# An antibody Fv against a stress-response A/B barrel protein

The binder covers a mostly helical patch of the Stress-response A/B barrel domain-containing protein, along with an adjoining loop. This surface mixes hydrophobic side chains with polar and positively charged ones.

Target sequence: MIRHIVMFSCKQEADRDTIYRGLSVLTQIRHAALLEISYNEKIDQIANDIDIIVYGEFATIEDFRAYKADPIYQQSIDLVRHLRDVRVAADYTVSNATRDVVTA

Starting Fv: VH: EVQLLESGGDLIQPGGSLRLSCAASGVTISVRIMSWVRQAPGKGLEWVSIIKILDQTYYADSVKGRFTISRDNSKNTLYLQMHSLRAEDTAVYYCARLTPRRGLDVWGKGTTVTVSS VL: DIVMTQSPSFLSASVGDRVTITCRASQGISRWLAWYQQKPGKAPKLLIQAASTLASGVPSRFSGSGSGTEFTLTISSLQPEDFATYYCQQYYPYRLTFGQGTKVEIK

This is the structural model for those sequences.
Amino acid sequence: MIRHIVMFSCKQEADRDTIYRGLSVLTQIRHAALLEISYNEKIDQIANDIDIIVYGEFATIEDFRAYKADPIYQQSIDLVRHLRDVRVAADYTVSNATRDVVTA
Amino acid sequence: EVQLLESGGDLIQPGGSLRLSCAASGVTISVRIMSWVRQAPGKGLEWVSIIKILDQTYYADSVKGRFTISRDNSKNTLYLQMHSLRAEDTAVYYCARLTPRRGLDVWGKGTTVTVSS
Amino acid sequence: DIVMTQSPSFLSASVGDRVTITCRASQGISRWLAWYQQKPGKAPKLLIQAASTLASGVPSRFSGSGSGTEFTLTISSLQPEDFATYYCQQYYPYRLTFGQGTKVEIK
């Protein structure tokens, strides 16, 4: 399981909803086990520079590569690139993480 | 709670026109794939039309050229404009949300269109 | 278009029976098949998503299996409230198609 986290800020606040819609086309790509786009609720007390989050889970690296190779992925980039300011991304494999989980 | 509420169904003569509306609440339809599905009396479900997030549209062959799917994102409302109506268009029309990994996961209650001389 | 063929069209069973409904696609659709339940006078309700995953709130007696062209819906122990018509439906990219339906009657 690979977790993929991408965080975006907007050049202008007025473009936030346009960026959100442009990122939402990624949900049409079925290679992810889970894909979410959300506004940042800005709950953190120190840093709230990020406006929008993309979170993805992929069963395999092959699924993740297929997701990025989908034409819709490039379409999303083209819709967003000129409006977003900061883009930071991180990926990790769940089995390599230190975890403490509550089983239900 | 996500709700879809259809309206605009009516009794109409062949060759007539109607516009169906689907008011959405609890969901922002501008970032969703939306569909119309119909069911003739005593018959199965038939897909009618779909609109994707960037407004790409697709139609069943039986309605292509006569029906137009659209939406008004400021009103959070989906439309089906129907022209050149035929008796075989008589059905309950459902508005539904397509989630690409799940299917049609939210349905409205339907609105009835009757095309009769 | 991708043709979906359900079998049987009608099914009569007793409470507690195991019920199986099959659905075949005219071409490969991967796992992109859903099952719906529809009771008289009501809108359809999603039961199974992506061939095998239960939709939220669906009882565990329902299960789905298959991929590619052949799919099944199973009710492990039929309950009185399971009287309904069941539809399979492919949602491989953009042109949706439904099976003709299976009416389940409880003896």

All structures and effects described here are a model's predictions, plausible but untested by experiment. Residues are numbered sequentially along each chain, and each trial is compared with the parent, the best design so far.

## The heavy-chain loops and light-chain aromatics

Trial 1. What follows from heavy-chain V31P+L54V with light-chain W32F+Y92F?

Result: The set is expected to reduce affinity sharply. In the parent, heavy-chain V31 rests against target Y20, R21 and S24, heavy-chain L54 against target V25, Q75 and L79, and light-chain W32 against target R30. The variant cannot be placed reliably, perhaps because smaller side chains no longer reach these surfaces.

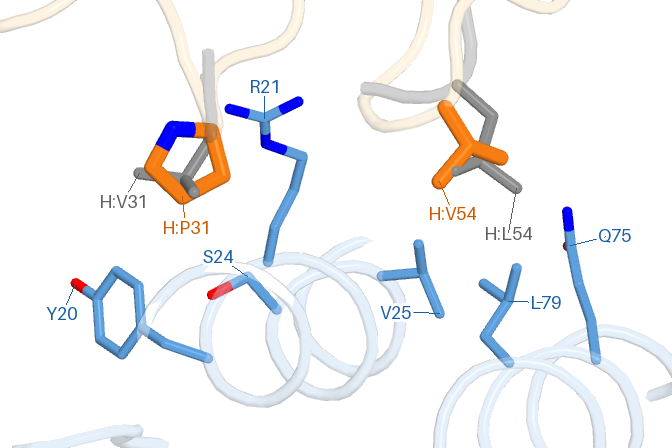
Heavy-chain V31P+L54V near target Y20, R21, V25 and L79, with old side chains gray, new ones orange and target residues blue. Each close-up shows one of several predicted models, with close polar atoms joined by dashes; the description keeps to bonds found in a majority of the models.

Trial 2. How does heavy-chain S30F+I33V+P100A+R101K fare?

Result: It is expected to enhance affinity and becomes the parent. Heavy-chain F30 keeps serine's backbone hydrogen bond to target R21 and adds packing against target Y20 and R21. Heavy-chain A100 preserves proline's contacts, while K101 bonds to the target backbone at A32 instead of I29. Target Q28 loses most contact with heavy-chain position 33 and its hydrogen bond with heavy-chain I53. The added ring may outweigh these losses, though its effect is not isolated.

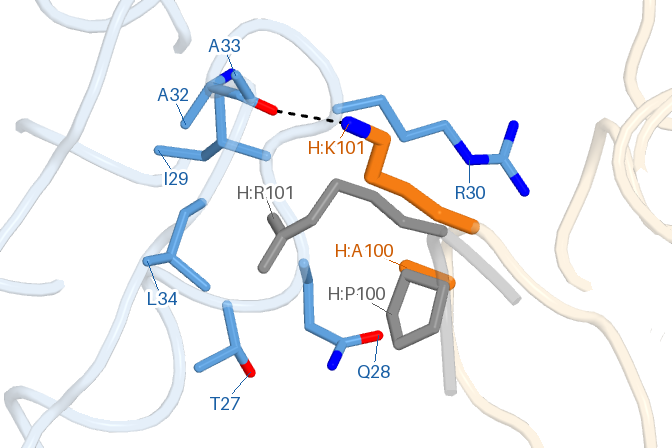
Heavy-chain P100A+R101K beside target Q28, I29, R30 and A32.

Trial 3. What about heavy-chain F30L+V33I+I53Y with light-chain Y91I?

Result: A large reduction in affinity is expected, and no dependable complex emerges. Heavy-chain I53 had fitted against target S24, V25 and Q28, where tyrosine may be too bulky.

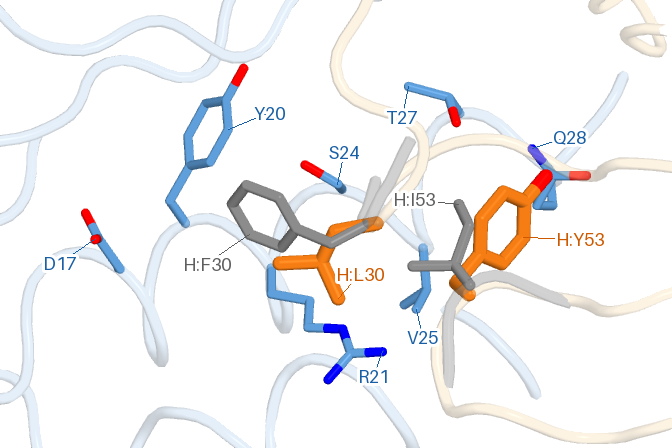
Heavy-chain F30L+I53Y laid onto the parent's pose, near target Y20, R21, V25 and Q28.

Trial 4. What does heavy-chain V31T+V33S do?

Result: This pair is expected to reduce affinity. Heavy-chain T31 still meets target Y20 and S24 but loses valine's packing against target R21, while heavy-chain position 33 only grazes target Q28 either way. Threonine replaces a methyl with a hydroxyl, which may suit the arginine's hydrocarbon stem less well.

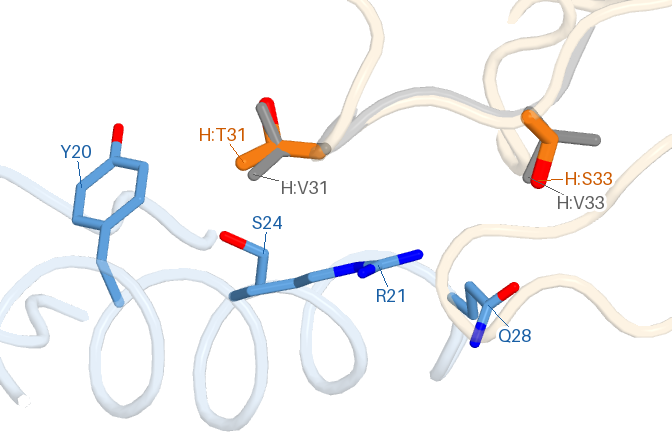
Heavy-chain V31T+V33S with target Y20, R21, S24 and Q28.

Trial 5. How does heavy-chain V31L+V33T+D55W with light-chain W32Y compare?

Result: Expected affinity is greatly reduced, and the binding geometry becomes uncertain. Tryptophan cannot replace the salt bridge from heavy-chain D55 to target R21, one of several possible costs.

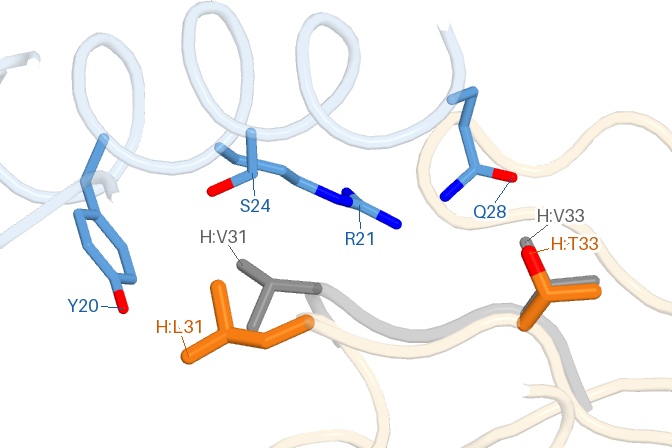
Heavy-chain V31L+V33T overlaid on the parent's pose, with target Y20, R21, S24 and Q28.

## CDR-H2 and the CDR3 loops

Trial 6. What comes of heavy-chain F30V+L54I+D55E with light-chain Y91H?

Result: These substitutions are expected to reduce affinity markedly, leaving no trustworthy pose. Valine removes the ring that lay against target Y20, and the longer glutamate may misalign the salt bridge to target R21.

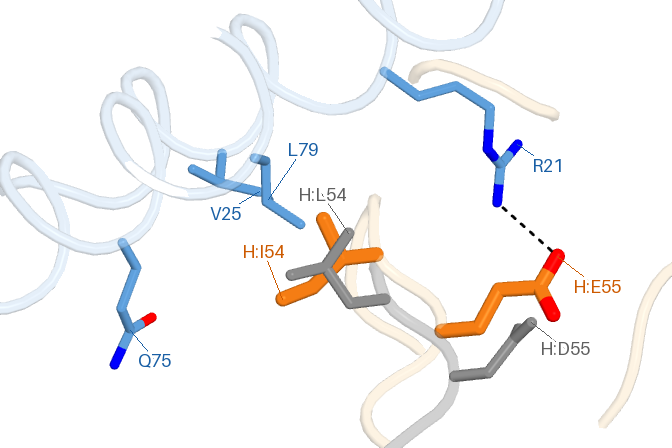
Heavy-chain L54I+D55E near target R21, V25, Q75 and L79.

Trial 7. What happens with heavy-chain I53L and light-chain Y92Q?

Result: A steep reduction in affinity is predicted. The parent's heavy-chain I53 and light-chain Y92 make backbone hydrogen bonds to target R21 and R30, respectively, whereas the variant's placement is unresolved. Either isoleucine's branching or tyrosine's ring may help position its loop.

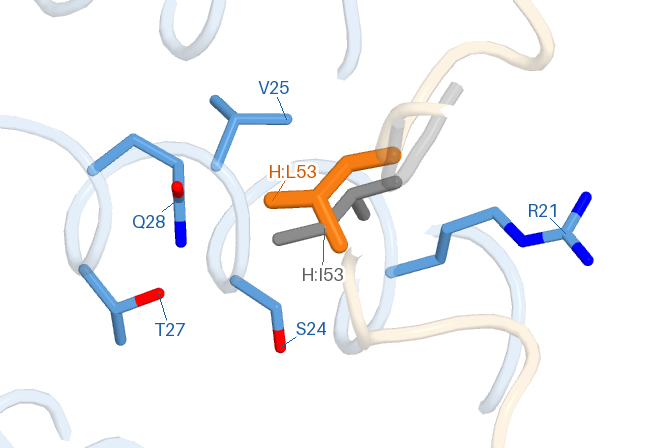
Heavy-chain I53L beside target R21, S24, V25 and Q28.

Trial 8. Where does heavy-chain V33E+I53S with light-chain W32E+Y91T lead?

Result: It is expected to reduce affinity severely. No clear docking remains, plausibly because polar side chains replace the isoleucine against target V25 and the tryptophan against target R30.

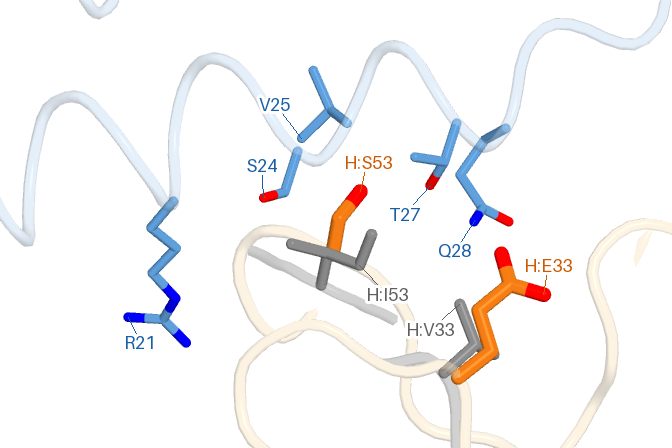
Heavy-chain V33E+I53S placed on the parent's pose, near target S24, V25 and Q28.

Trial 9. What is the effect of heavy-chain I53V+L54V+D55M with light-chain Y91K?

Result: Affinity is expected to fall far below the parent's, with no reliable arrangement. The valines offer less bulk to target V25, methionine cannot form the salt bridge with target R21, and lysine may repel target R30.

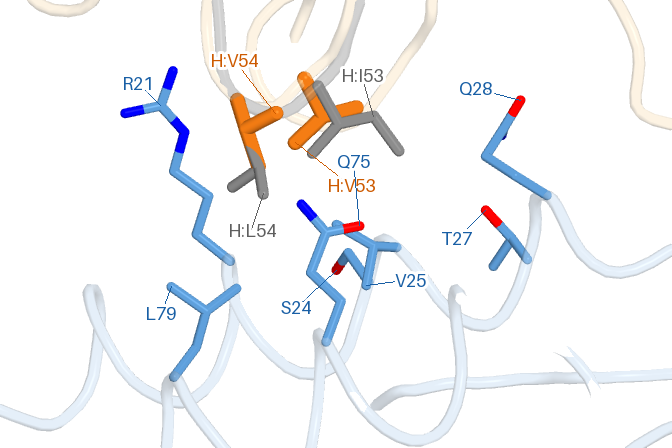
Heavy-chain I53V+L54V laid onto the parent's pose, beside target V25, Q28 and L79.

Trial 10. How about heavy-chain A100L+K101R with light-chain Y91V+Y92L?

Result: The combination is expected to reduce affinity greatly, and its contacts cannot be assigned. Every replaced residue had touched target R30, so the fit around that arginine is probably disturbed.

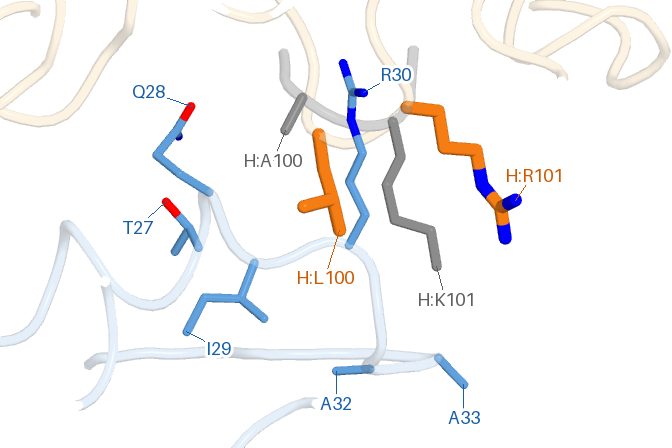
Heavy-chain A100L+K101R overlaid on the parent's pose, near target Q28, R30 and A32.

Trial 11. What does heavy-chain L54T+K101G bring?

Result: Predicted affinity is much reduced, and the Fv finds no convincing position. Threonine offers less hydrophobic surface to target V25 and L79, while glycine removes the side chain that reached target R30 and A32. Either could be responsible.

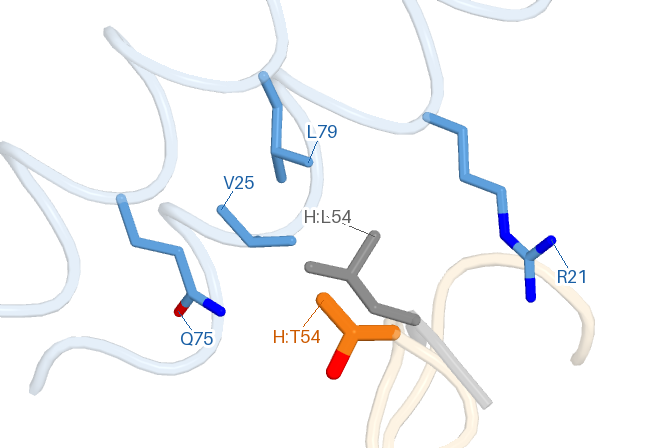
Heavy-chain L54T with target R21, V25, Q75 and L79.

## The interface rim and the target's arginines

Trial 12. How does heavy-chain R32Q+T99D perform?

Result: The pair is expected to enhance affinity and is carried forward. Neither position touches the target steadily before or after, although heavy-chain K101 gains a hydrogen bond to the backbone of target A33. Less positive charge may suit a surface bearing arginines, but direct contacts at the substituted positions offer no explanation.

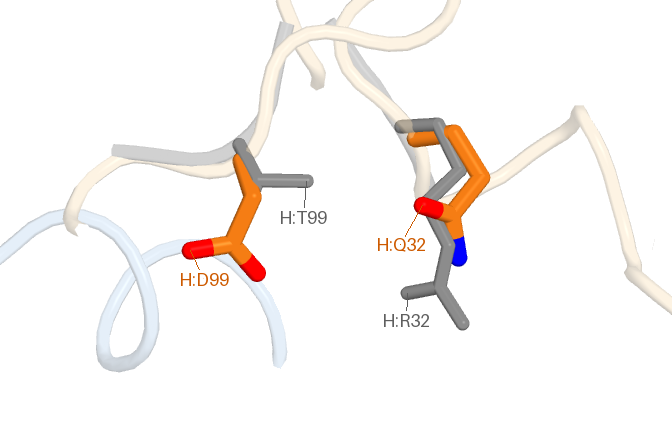
Heavy-chain R32Q+T99D, with no target residue near enough to be drawn.

Trial 13. What follows from heavy-chain V31L with light-chain Y91D?

Result: They are expected to reduce affinity sharply, leaving the pose in doubt. Leucine may crowd valine's place against target Y20, R21 and S24, or aspartate may unsettle the light-chain backbone bond to target R30.

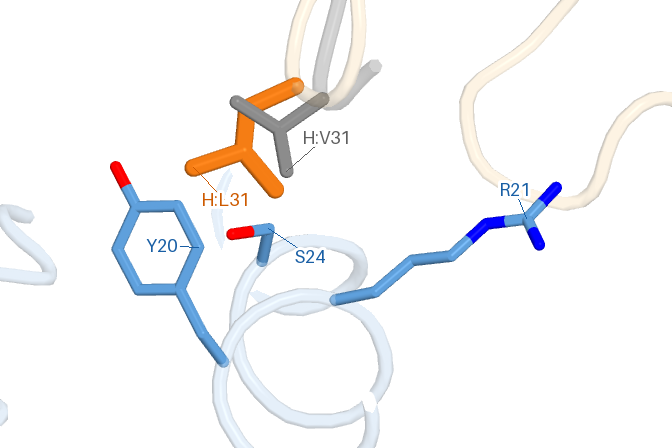
Heavy-chain V31L set on the parent's pose, beside target Y20, R21 and S24.

Trial 14. What about heavy-chain D55E with light-chain R31L+Y91N+Y92W?

Result: A large loss of affinity is expected, with no credible complex. The substitutions alter both the salt-bridge partner of target R21 and the tyrosines whose backbones hold target R30, so the cause cannot be localized.

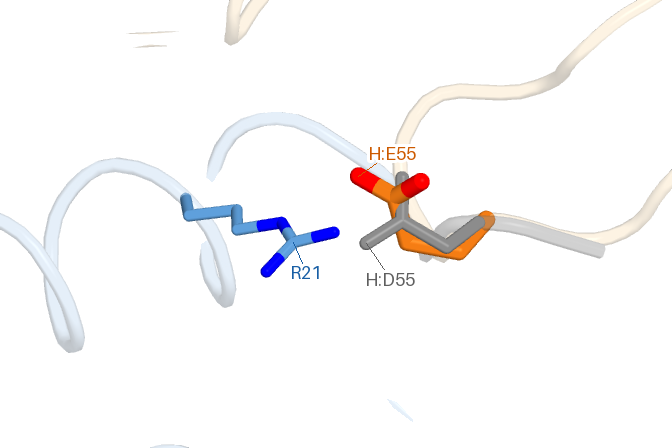
Heavy-chain D55E laid onto the parent's pose, next to target R21.

Trial 15. How does heavy-chain T28P+K52S+L98R with light-chain R31K fare?

Result: This set is expected to enhance affinity and becomes the parent. Heavy-chain L98 had no steady contact, whereas R98 hydrogen-bonds to target Q28, despite approaching the like charge of target R30. Heavy-chain F30 also picks up packing against target Y20. The other new residues make no lasting contact. The added bond plausibly helps, though loop shape or removal of the heavy-chain lysine's charge could contribute.

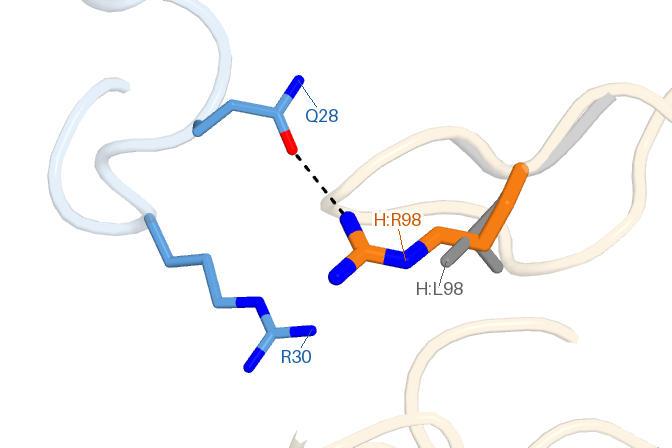
Heavy-chain L98R with target Q28 and R30.

Trial 16. What comes of heavy-chain I29L+F30S+R98Y+K101R?

Result: It is expected to reduce affinity greatly. Heavy-chain S30 makes a backbone bond to target R21 but lacks the ring's packing against target D17, Y20 and R21. Heavy-chain Y98 bonds to target R30 instead of Q28, and heavy-chain R101 leans on target R30 but loses the bond to target A33. Heavy-chain position 29 still has no steady contact. Target Q28 gains contacts with heavy-chain V33 and A100 while losing I53, and the gains apparently fail to compensate.

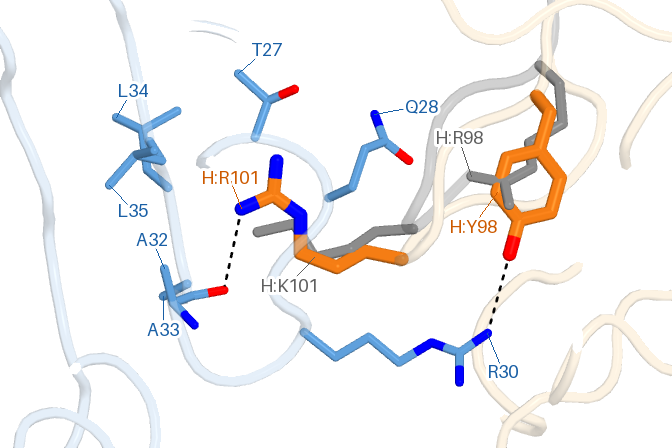
Heavy-chain R98Y+K101R near target Q28, R30, A32 and A33.

## The whole interface

The best design comes from trial 15 and is expected to enhance affinity greatly over the start. It carries heavy-chain T28P+S30F+R32Q+I33V+K52S+L98R+T99D+P100A+R101K and light-chain R31K.

Final Fv: VH: EVQLLESGGDLIQPGGSLRLSCAASGVPIFVQVMSWVRQAPGKGLEWVSIISILDQTYYADSVKGRFTISRDNSKNTLYLQMHSLRAEDTAVYYCARRDAKRGLDVWGKGTTVTVSS VL: DIVMTQSPSFLSASVGDRVTITCRASQGISKWLAWYQQKPGKAPKLLIQAASTLASGVPSRFSGSGSGTEFTLTISSLQPEDFATYYCQQYYPYRLTFGQGTKVEIK

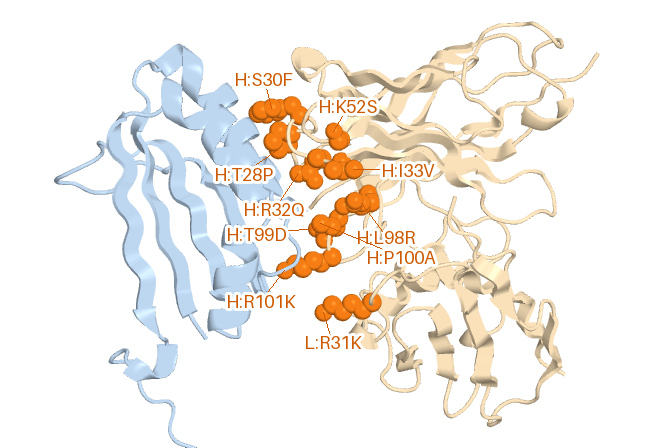
The final complex, with the target pale blue, the binder pale orange and side chains that differ from the start as orange spheres.

On the helical surface, the predictions favor closely fitted hydrophobic side chains: an aromatic at heavy-chain 30 and valine at 31 against target Y20 and R21, and heavy-chain I53 and L54 around target V25. Heavy-chain D55 supplies a short acid for target R21, and heavy-chain R98 a long hydrogen-bond donor for target Q28.

Along the target's loop, they favor a small residue at heavy-chain 100, lysine at heavy-chain 101 reaching the backbone of target A32 and A33, and aromatic light-chain W32, Y91 and Y92 around target R30.

They argue against reshaping heavy-chain V31, I53, L54 or D55, even conservatively, and against replacing those light-chain aromatics. Because every trial combines substitutions, these preferences are inferences from groups of changes.